A helix that runs out into a loop poses a mixed chemical problem: its exposed backbone needs precisely placed hydrogen-bond partners, while the side chains around it range from greasy to charged. The site considered here, on a Replication factor C C-terminal domain-containing protein from Platyhelminthes, combines such a helix end with a second helix and an acidic loop.

Target sequence: MVTSENVFKVCDEPHPMLVKQLLDECVKGQLSAAHKILRHLWTLGYSAEDILSILFRVLKNHPMEEYIKLEFLREVGLVHLRVAEGLGTHLQLAGLVARLCKVVLPGSAV

Starting antibody Fv: VH: QVQLQQSDAELVKPGASVKISCKASGYTFTSYEMHWAKQKPEQGLEWIGYIDPSIGGTKYNEKFKGKATLTADKSSSTAYMQLNSLTSEDSAVYFCKRRALLHWGQGTTLTVSS VL: DIQMTQSPASLSVSVGETVTITCRASENIDDFLAWYQQKQGKSPQLLVYAASYLKDGVPSRFSGSGSGTQYSLKINSLQSEDFGSYYCQHYYYLPYTFGGGTRLEIK

Co-folded model of the target and the binder:
Amino acid sequence: MVTSENVFKVCDEPHPMLVKQLLDECVKGQLSAAHKILRHLWTLGYSAEDILSILFRVLKNHPMEEYIKLEFLREVGLVHLRVAEGLGTHLQLAGLVARLCKVVLPGSAV
Amino acid sequence: QVQLQQSDAELVKPGASVKISCKASGYTFTSYEMHWAKQKPEQGLEWIGYIDPSIGGTKYNEKFKGKATLTADKSSSTAYMQLNSLTSEDSAVYFCKRRALLHWGQGTTLTVSS
Amino acid sequence: DIQMTQSPASLSVSVGETVTITCRASENIDDFLAWYQQKQGKSPQLLVYAASYLKDGVPSRFSGSGSGTQYSLKINSLQSEDFGSYYCQHYYYLPYTFGGGTRLEIK
Repeated sequence: MVTSENVFKVCDEPHPMLVKQLLDECVKGQLSAAHKILRHLWTLGYSAEDILSILFRVLKNHPMEEYIKLEFLREVGLVHLRVAEGLGTHLQLAGLVARLCKVVLPGSAV
Repeated sequence: QVQLQQSDAELVKPGASVKISCKASGYTFTSYEMHWAKQKPEQGLEWIGYIDPSIGGTKYNEKFKGKATLTADKSSSTAYMQLNSLTSEDSAVYFCKRRALLHWGQGTTLTVSS
Repeated sequence: DIQMTQSPASLSVSVGETVTITCRASENIDDFLAWYQQKQGKSPQLLVYAASYLKDGVPSRFSGSGSGTQYSLKINSLQSEDFGSYYCQHYYYLPYTFGGGTRLEIK
């Protein structure tokens, strides 16, 4: 029997607080901590698409500086497109996390 | 919706081999490892190994090397586990799982009876 | 290999009680710890992952805690549907090993 919930919500989502923590570590430039959270999600069995979907939703509403949010939204969108075209891999997500951390580490360039 | 449908229960004689299947649907079969686990009645669970269906690469728990052989058929989106030289110690419920934790098949009961 | 020691092996309790199940890892597993519930004849169902995060749809009366080598699953105000078996599993590095299980029965 198909319900309205079954039609619109076919996959289980990662816990939003863990995804918020991932974003917080990225904003702090804490690459190792951010990758650890990604390792949890990937090892559990969440797909690249599941992870990106919840990441985008959380990011839209996450309190953070506007210029950082815009750069994060751009990076997430680019990886989301590659995954939607069938290029989903753990490597794509790991690269995303690294690039997000790099957005907030201008001190490494100073 | 991810679904893992395993083959029916098996009753086999000691010394024989059996091949348990796990048909995947609701996702891209070749994008995810398929893991296998063993559970004896009223006892703990043991991880057996996994196969990467895209390249056929496998990794086994040392305890199951030589006992279990993992294969996959991309065209039917089906993973297989063959168990050889069966003994009563192989009587258990066997599960397939997409990666490690979230999505489990319904289990296949194997009974090895002398 | 990392050994997981789970206790107690069984509990006989009444509806409404609070229970705690513990798991000890033989080495640091850095919160790579999951808890499962298994009903007789069914596959295990994930309850908690990353030591303390509830899987979507799991009632809030379940909670996970711990760090390092010591972890716990707590069930507050036990319901009749909570009886069954519980397992911990680390997923820090292969092979992923399970605790010996806890059978939770109605008193």

Numbering is sequential along each chain. All structures and outcomes here are predictions, with no experimental measurement behind them.

Heavy-chain CDR-H3 lies along target W42 to Y46, where helix becomes loop. The light chain covers target K36, R39 and H40 on that helix, H15 to Q21 nearby, and D12 in the acidic loop. Each trial modifies the reference, meaning the best design so far, which is initially the starting Fv.

Trial 1 makes heavy-chain R99→D + A100→Y + light-chain Y91→H. The arginine and alanine hydrogen-bond to the backbone of target W42 and T43, respectively, and the tyrosine bonds to target H40. Computed against the reference, the combination is strongly negative for binding. No reliable placement emerges, so the charge reversal, added bulk and altered ring cannot be judged separately.

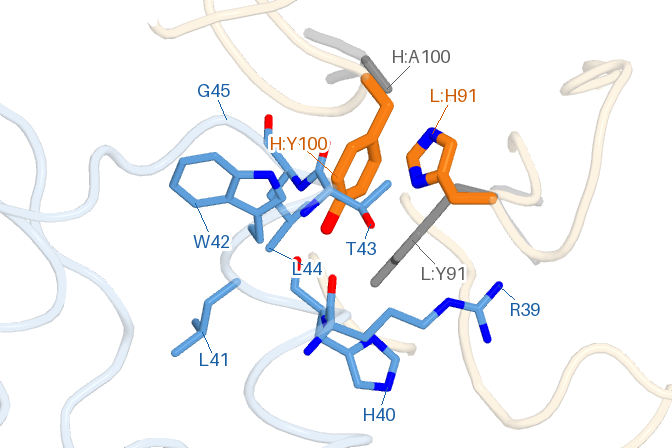
Heavy-chain A100→Y + light-chain Y91→H, overlaid on the reference pose near target R39 to G45, with old side chains gray, new ones orange and target residues blue. Only one of the repeated predictions is pictured each time, with dashes for its possible hydrogen bonds; a bond that most other predictions lack is treated as absent in the text.

Trial 2 makes light-chain D30→Q + Y92→W. The aspartate forms a salt bridge with target K36, and the tyrosine's backbone bonds to target R39. Compared with the reference, this binder shows a large loss of predicted affinity. Glutamine still hydrogen-bonds to K36 and tryptophan rests against R39, but light-chain Y96 leaves target T43. Giving up the charge pair may cost more than the new packing returns.

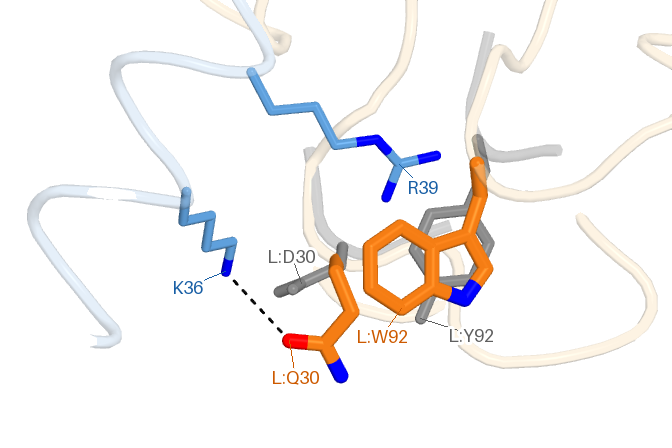
Light-chain D30→Q + Y92→W beside target K36 and R39.

Trial 3 makes heavy-chain L101→Y + light-chain F32→Y + Y53→L. The leucine contacts target L44, the phenylalanine covers target K36, R39 and H40, and the tyrosine bonds to target Q21 while lying against H15, M17 and L18. Modelled binding comes out below the reference. The binder shifts, heavy-chain Y101 reaches target D12, E13 and Y46, and the Q21 bond disappears. Heavy-chain R98 and R99 also lose their bonds to the target backbone, plausibly contributing to the loss.

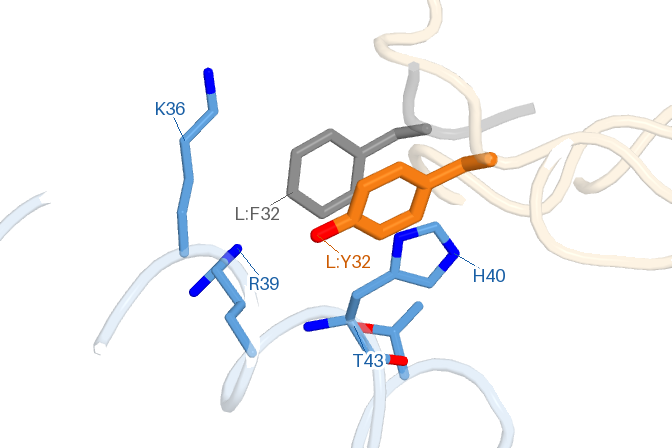
Light-chain F32→Y among target K36, R39, H40 and T43.

Trial 4 makes heavy-chain R99→I + L102→A. The arginine lies against target W42 and G45; the leucine covers target L44 to Y46 and shares a backbone bond with L44. In predicted binding, the variant is impaired. Isoleucine only grazes the target, alanine makes no lasting contact, and the pose moves. The original side chains probably help hold CDR-H3 in register, since neighbouring backbone bonds also vanish.

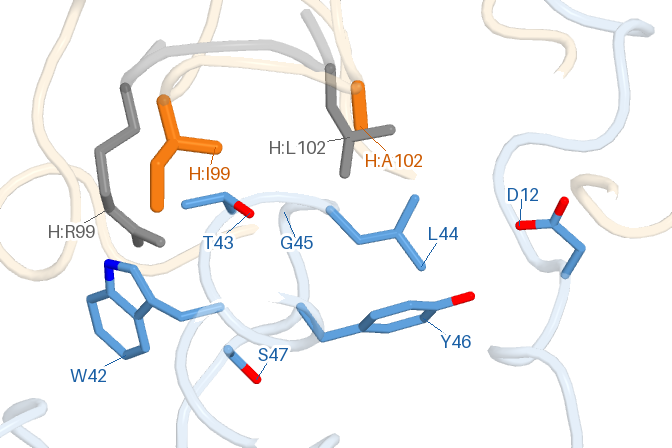
Heavy-chain R99→I + L102→A with target D12 and W42 to S47.

Trial 5 makes heavy-chain R98→I + light-chain L54→F. The arginine bonds to the backbone of target G45, whereas the leucine merely brushes target H15. With these changes, we can expect much looser binding. Phenylalanine remains peripheral and isoleucine finds no stable partner. Its side chain cannot donate a hydrogen bond, which makes the missing G45 bond a likely contributor.

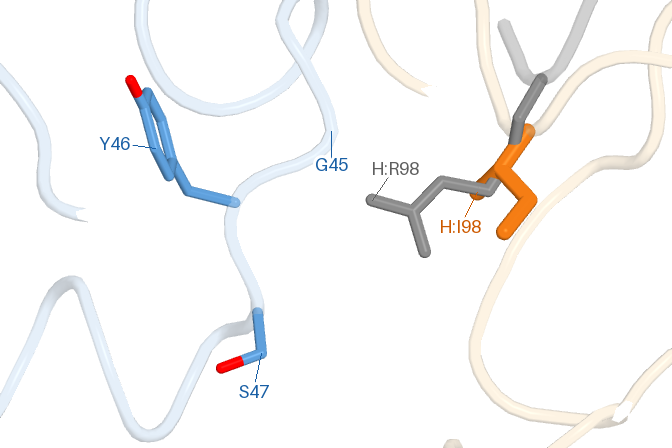
Heavy-chain R98→I near target G45, Y46 and S47.

Trial 6 makes light-chain Y49→F + Y53→F + L54→I. The tyrosines bond to the target's H15 backbone and Q21, respectively, while the leucine skims H15. Against the reference, the computed effect on binding is negative. Both rings keep their packing but lose their hydrogen bonds, and CDR-H3 loses backbone bonds too. This suggests that the hydroxyls help position the binder on an otherwise greasy patch.

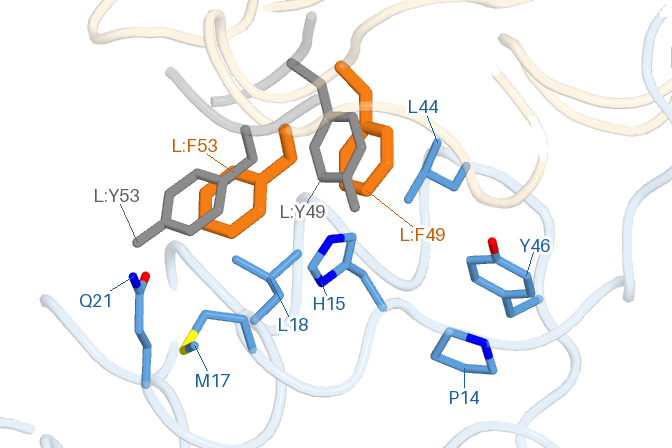
Light-chain Y49→F + Y53→F around target H15, M17, L18, Q21 and L44.

Trial 7 makes heavy-chain S31→F + R99→G + L102→F. The serine has no lasting contact, while the arginine and leucine grip target W42 and L44 to Y46. This binder shows far lower predicted affinity than the reference. The new rings meet target S47 and Y46, but glycine hardly reaches the target, and bonds to the W42 and L44 backbone disappear. Aromatic contact apparently cannot replace that polar grip, and glycine may also loosen the loop.

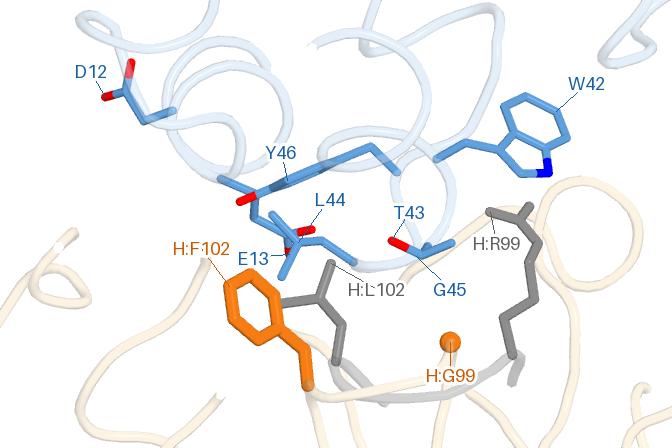
Heavy-chain R99→G + L102→F with target D12, E13 and W42 to Y46.

Trial 8 makes heavy-chain L102→V + light-chain F32→W. The leucine covers target L44 to Y46, and the phenylalanine spans target K36, R39 and H40. When binding is modelled, the result is a large loss. The variant has no dependable pose, so contacts offer no explanation. Both changes preserve hydrophobicity, hinting that shape matters at one or both positions.

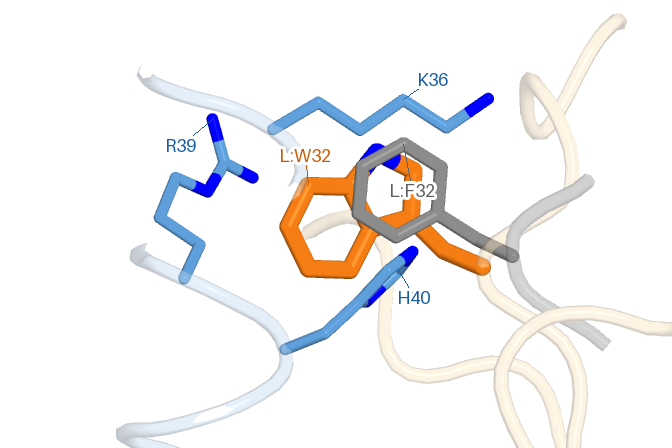
Light-chain F32→W beside target K36, R39 and H40.

Trial 9 makes heavy-chain A100→V + light-chain F32→Y + Y91→K. The alanine shares a backbone bond with target T43, and both original rings touch target H40. Predicted binding is severely impaired, and the binder's placement is uncertain. Lysine may be unwelcome near target K36 and R39, or valine may crowd the helix end, but neither idea is tested alone.

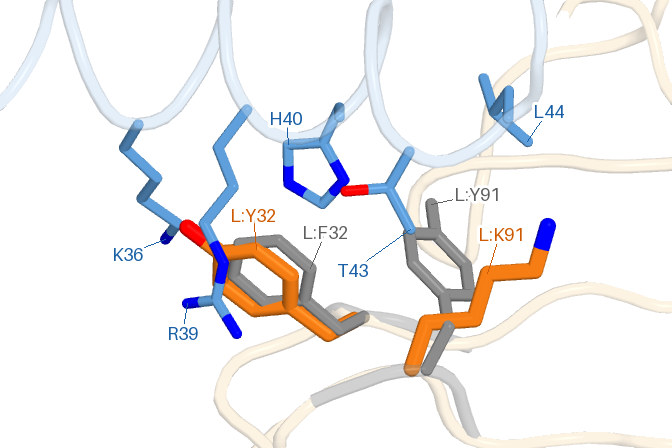
Light-chain F32→Y + Y91→K, overlaid on the reference pose near target K36, R39, H40, T43 and L44.

Trial 10 makes heavy-chain R98→F + L101→F. The original residues bond to the backbone of target G45 and L44, respectively. If we introduce both rings, the expectation is looser binding. Heavy-chain F98 finds no steady contact, while F101 meets target T43 and L44 in a shifted pose. Heavy-chain R99 trades target W42 for a salt bridge with target D50, apparently too little compensation for the disturbed helix end.

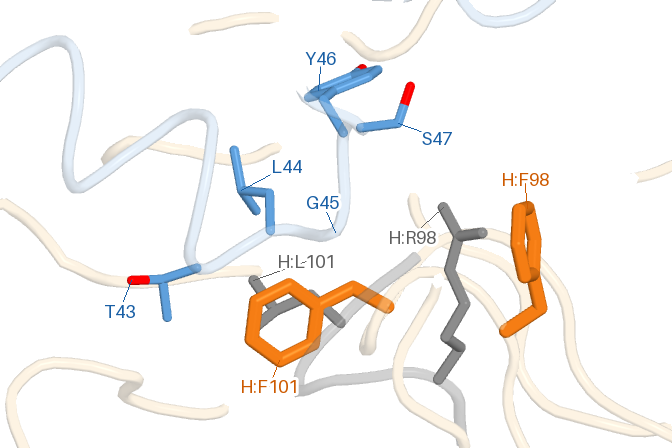
Heavy-chain R98→F + L101→F along target T43 to S47.

Trial 11 makes light-chain F32→L + Y53→W. The phenylalanine lies on target K36, R39 and H40; the tyrosine covers target H15, M17 and L18 and bonds to Q21. The computed comparison with the reference is strongly negative for binding. Without a trustworthy pose, it remains open whether removing one ring or enlarging the other does more harm.

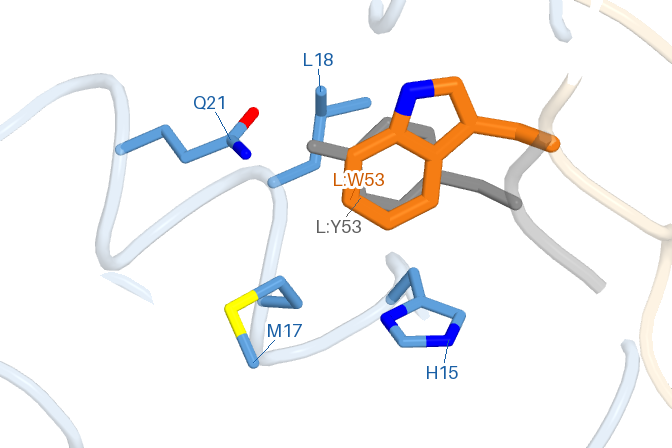
Light-chain Y53→W beside target H15, M17, L18 and Q21.

Trial 12 makes heavy-chain R99→Y + light-chain Y53→A + D56→E. The arginine holds target W42, the tyrosine covers the second helix, and the aspartate sits near like-charged target D12. Relative to the reference, predicted affinity falls sharply. Heavy-chain Y99 bonds to W42, but alanine loses contact, glutamate only skims the target, and the shifted CDR-H3 releases target L44's backbone. Disturbing two patches together probably explains the loss.

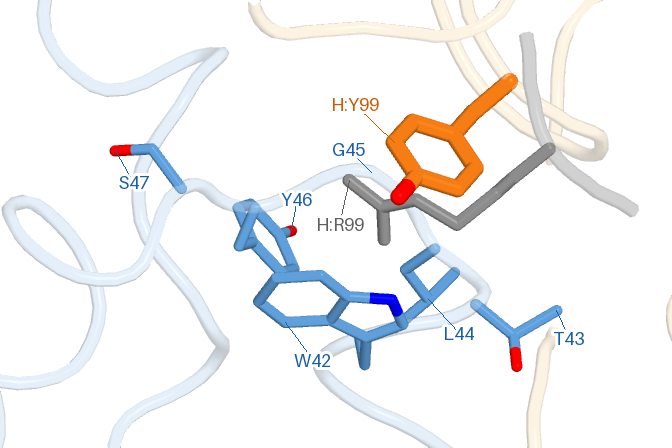
Heavy-chain R99→Y along target W42 to S47.

Trial 13 makes heavy-chain R99→L + L101→I. The arginine and leucine contact target W42 and L44, respectively, through both packing and hydrogen bonds. Modelled binding ends up far below the reference. Both replacements still pack, but the W42 bond goes, as do the backbone bonds from heavy-chain A100 and L102. Hydrophobic contact seems a poor substitute for arginine's long, hydrogen-donating side chain.

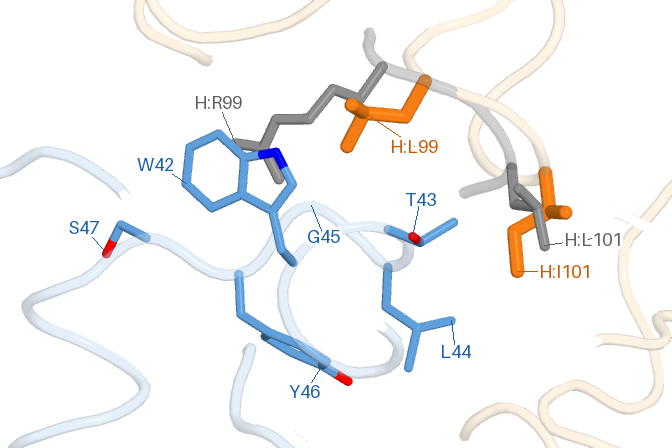
Heavy-chain R99→L + L101→I along target W42 to S47.

Trial 14 makes heavy-chain L101→I + light-chain Y93→N. The leucine touches target L44 and bonds to its backbone; the tyrosine only grazes target R39. Predicted binding is improved, and both changes enter the reference. Isoleucine keeps the packing without the backbone bond, asparagine stays peripheral, and light-chain Y91 gains contact with L44. These contacts do not clearly explain the gain, but isoleucine's presence here points to heavy-chain R99→L as the likelier problem in trial 13.

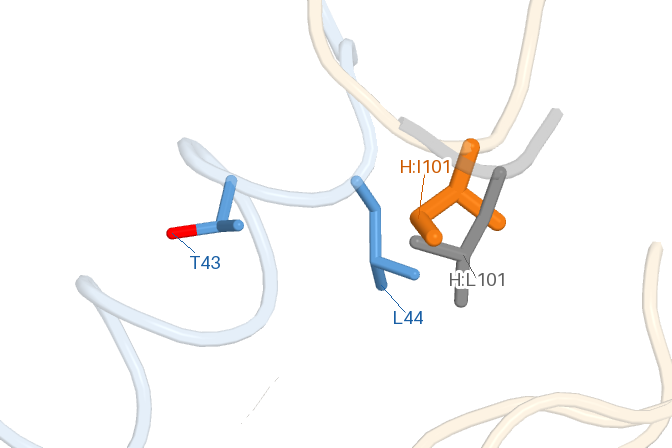
Heavy-chain L101→I beside target T43 and L44.

Trial 15 makes heavy-chain I101→T + light-chain Y49→K. Both original residues rest against target L44, and the tyrosine also bonds to target H15's backbone. With this pair, we can expect much looser binding. No convincing pose is found, though placing polar and charged groups around a hydrophobic leucine is a plausible cause.

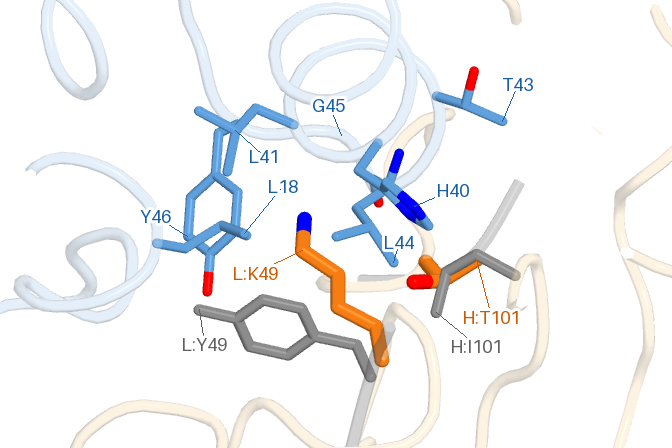
Heavy-chain I101→T + light-chain Y49→K, overlaid on the reference pose near target L18, L44 and Y46.

Trial 16 makes heavy-chain I101→A + H103→F + light-chain D56→N. The isoleucine contacts target L44, while the histidine and aspartate lie at the fringe of target D12. Computed against the reference, the set is positive for binding, and all three changes are carried forward. Alanine touches L44 and restores the backbone bond, phenylalanine meets D12, and asparagine bonds to target V10's backbone. A smaller side chain may seat CDR-H3 better, and a neutral amide may suit the acidic loop.

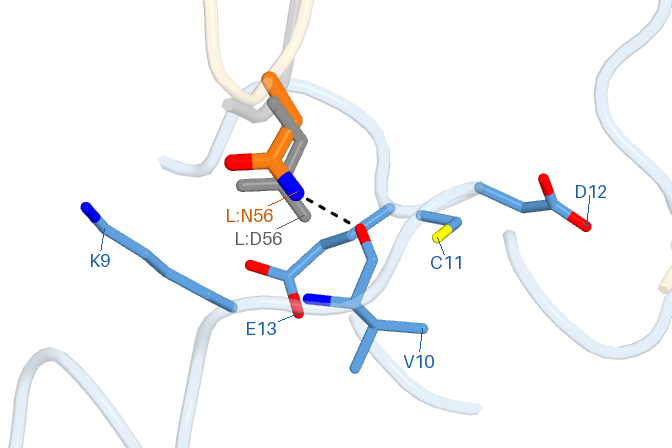
Light-chain D56→N beside target K9 to E13.

Trial 17 makes heavy-chain A100→H + light-chain Y49→Q + Y53→L. The alanine fits against target T43 with a backbone bond, and the tyrosines supply bonds to target H15, Y46 and Q21. Compared with the reference, the binder shows a large drop in predicted affinity. All three replacements pack, but none keeps those bonds, and heavy-chain R98 releases target G45. Packing alone again seems insufficient, and histidine may crowd the loop.

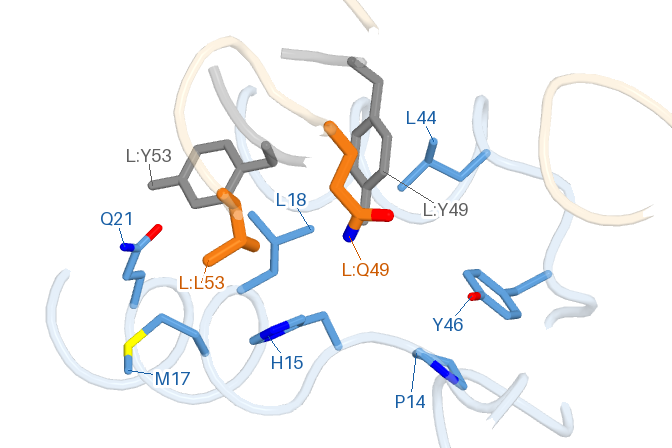
Light-chain Y49→Q + Y53→L around target H15, L18, Q21, L44 and Y46.

Trial 18 makes heavy-chain S31→G + F103→H + light-chain N56→D. The serine brushes target W42, the phenylalanine touches target D12, and the asparagine bonds to target V10. Modelled binding is roughly level with the reference, which is retained. The D12 packing and V10 bond disappear at little apparent cost. Since two changes from trial 16 are reversed, heavy-chain I101→A probably supplies much of that gain, unless the glycine is masking a loss.

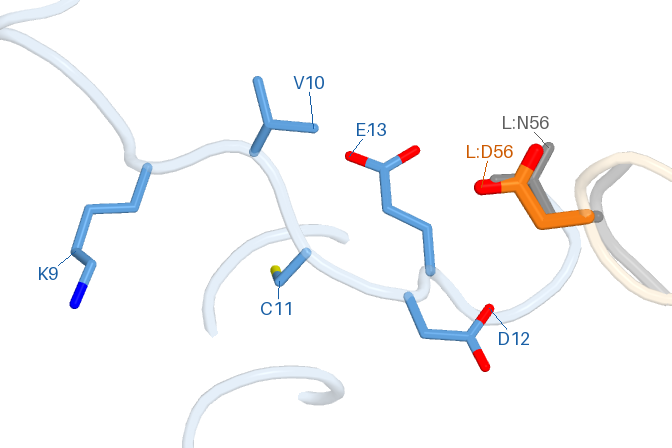
Light-chain N56→D beside target K9 to E13.

The best design overall comes from trial 16. It carries heavy-chain L101→A + H103→F + light-chain D56→N + Y93→N, has a confidently modelled interface, and is predicted to bind better than the start.

Final sequence: VH: QVQLQQSDAELVKPGASVKISCKASGYTFTSYEMHWAKQKPEQGLEWIGYIDPSIGGTKYNEKFKGKATLTADKSSSTAYMQLNSLTSEDSAVYFCKRRAALFWGQGTTLTVSS VL: DIQMTQSPASLSVSVGETVTITCRASENIDDFLAWYQQKQGKSPQLLVYAASYLKNGVPSRFSGSGSGTQYSLKINSLQSEDFGSYYCQHYYNLPYTFGGGTRLEIK

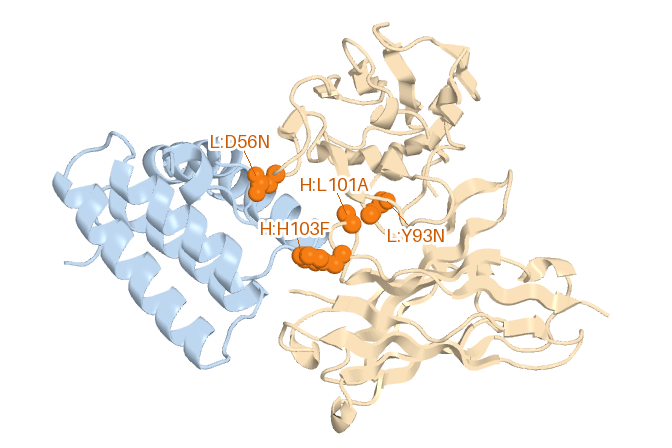
The whole final complex, with the target pale blue, the binder pale orange and side chains that differ from the start as orange spheres.

The predictions favor a binder that hydrogen-bonds to the target backbone from W42 to G45. Heavy-chain R98 and R99 supply long donors, small residues at heavy-chain 100 and 101 pair backbone to backbone with target T43 and L44, and heavy-chain L102 covers target G45 and Y46.

On the light chain, they favor phenylalanine at 32 against target K36, R39 and H40, aspartate at 30 opposite K36, and tyrosines at 49, 53 and 91, which both pack and hydrogen-bond. Heavy-chain 103 and light-chain 56 appear more tolerant.

Because every trial combines changes, these preferences remain inferences. The predictions argue against replacing either arginine, putting rings at heavy-chain 100 to 102, reshaping the light-chain aromatics that carry the interface or removing their hydroxyls, and bringing charge against target L44.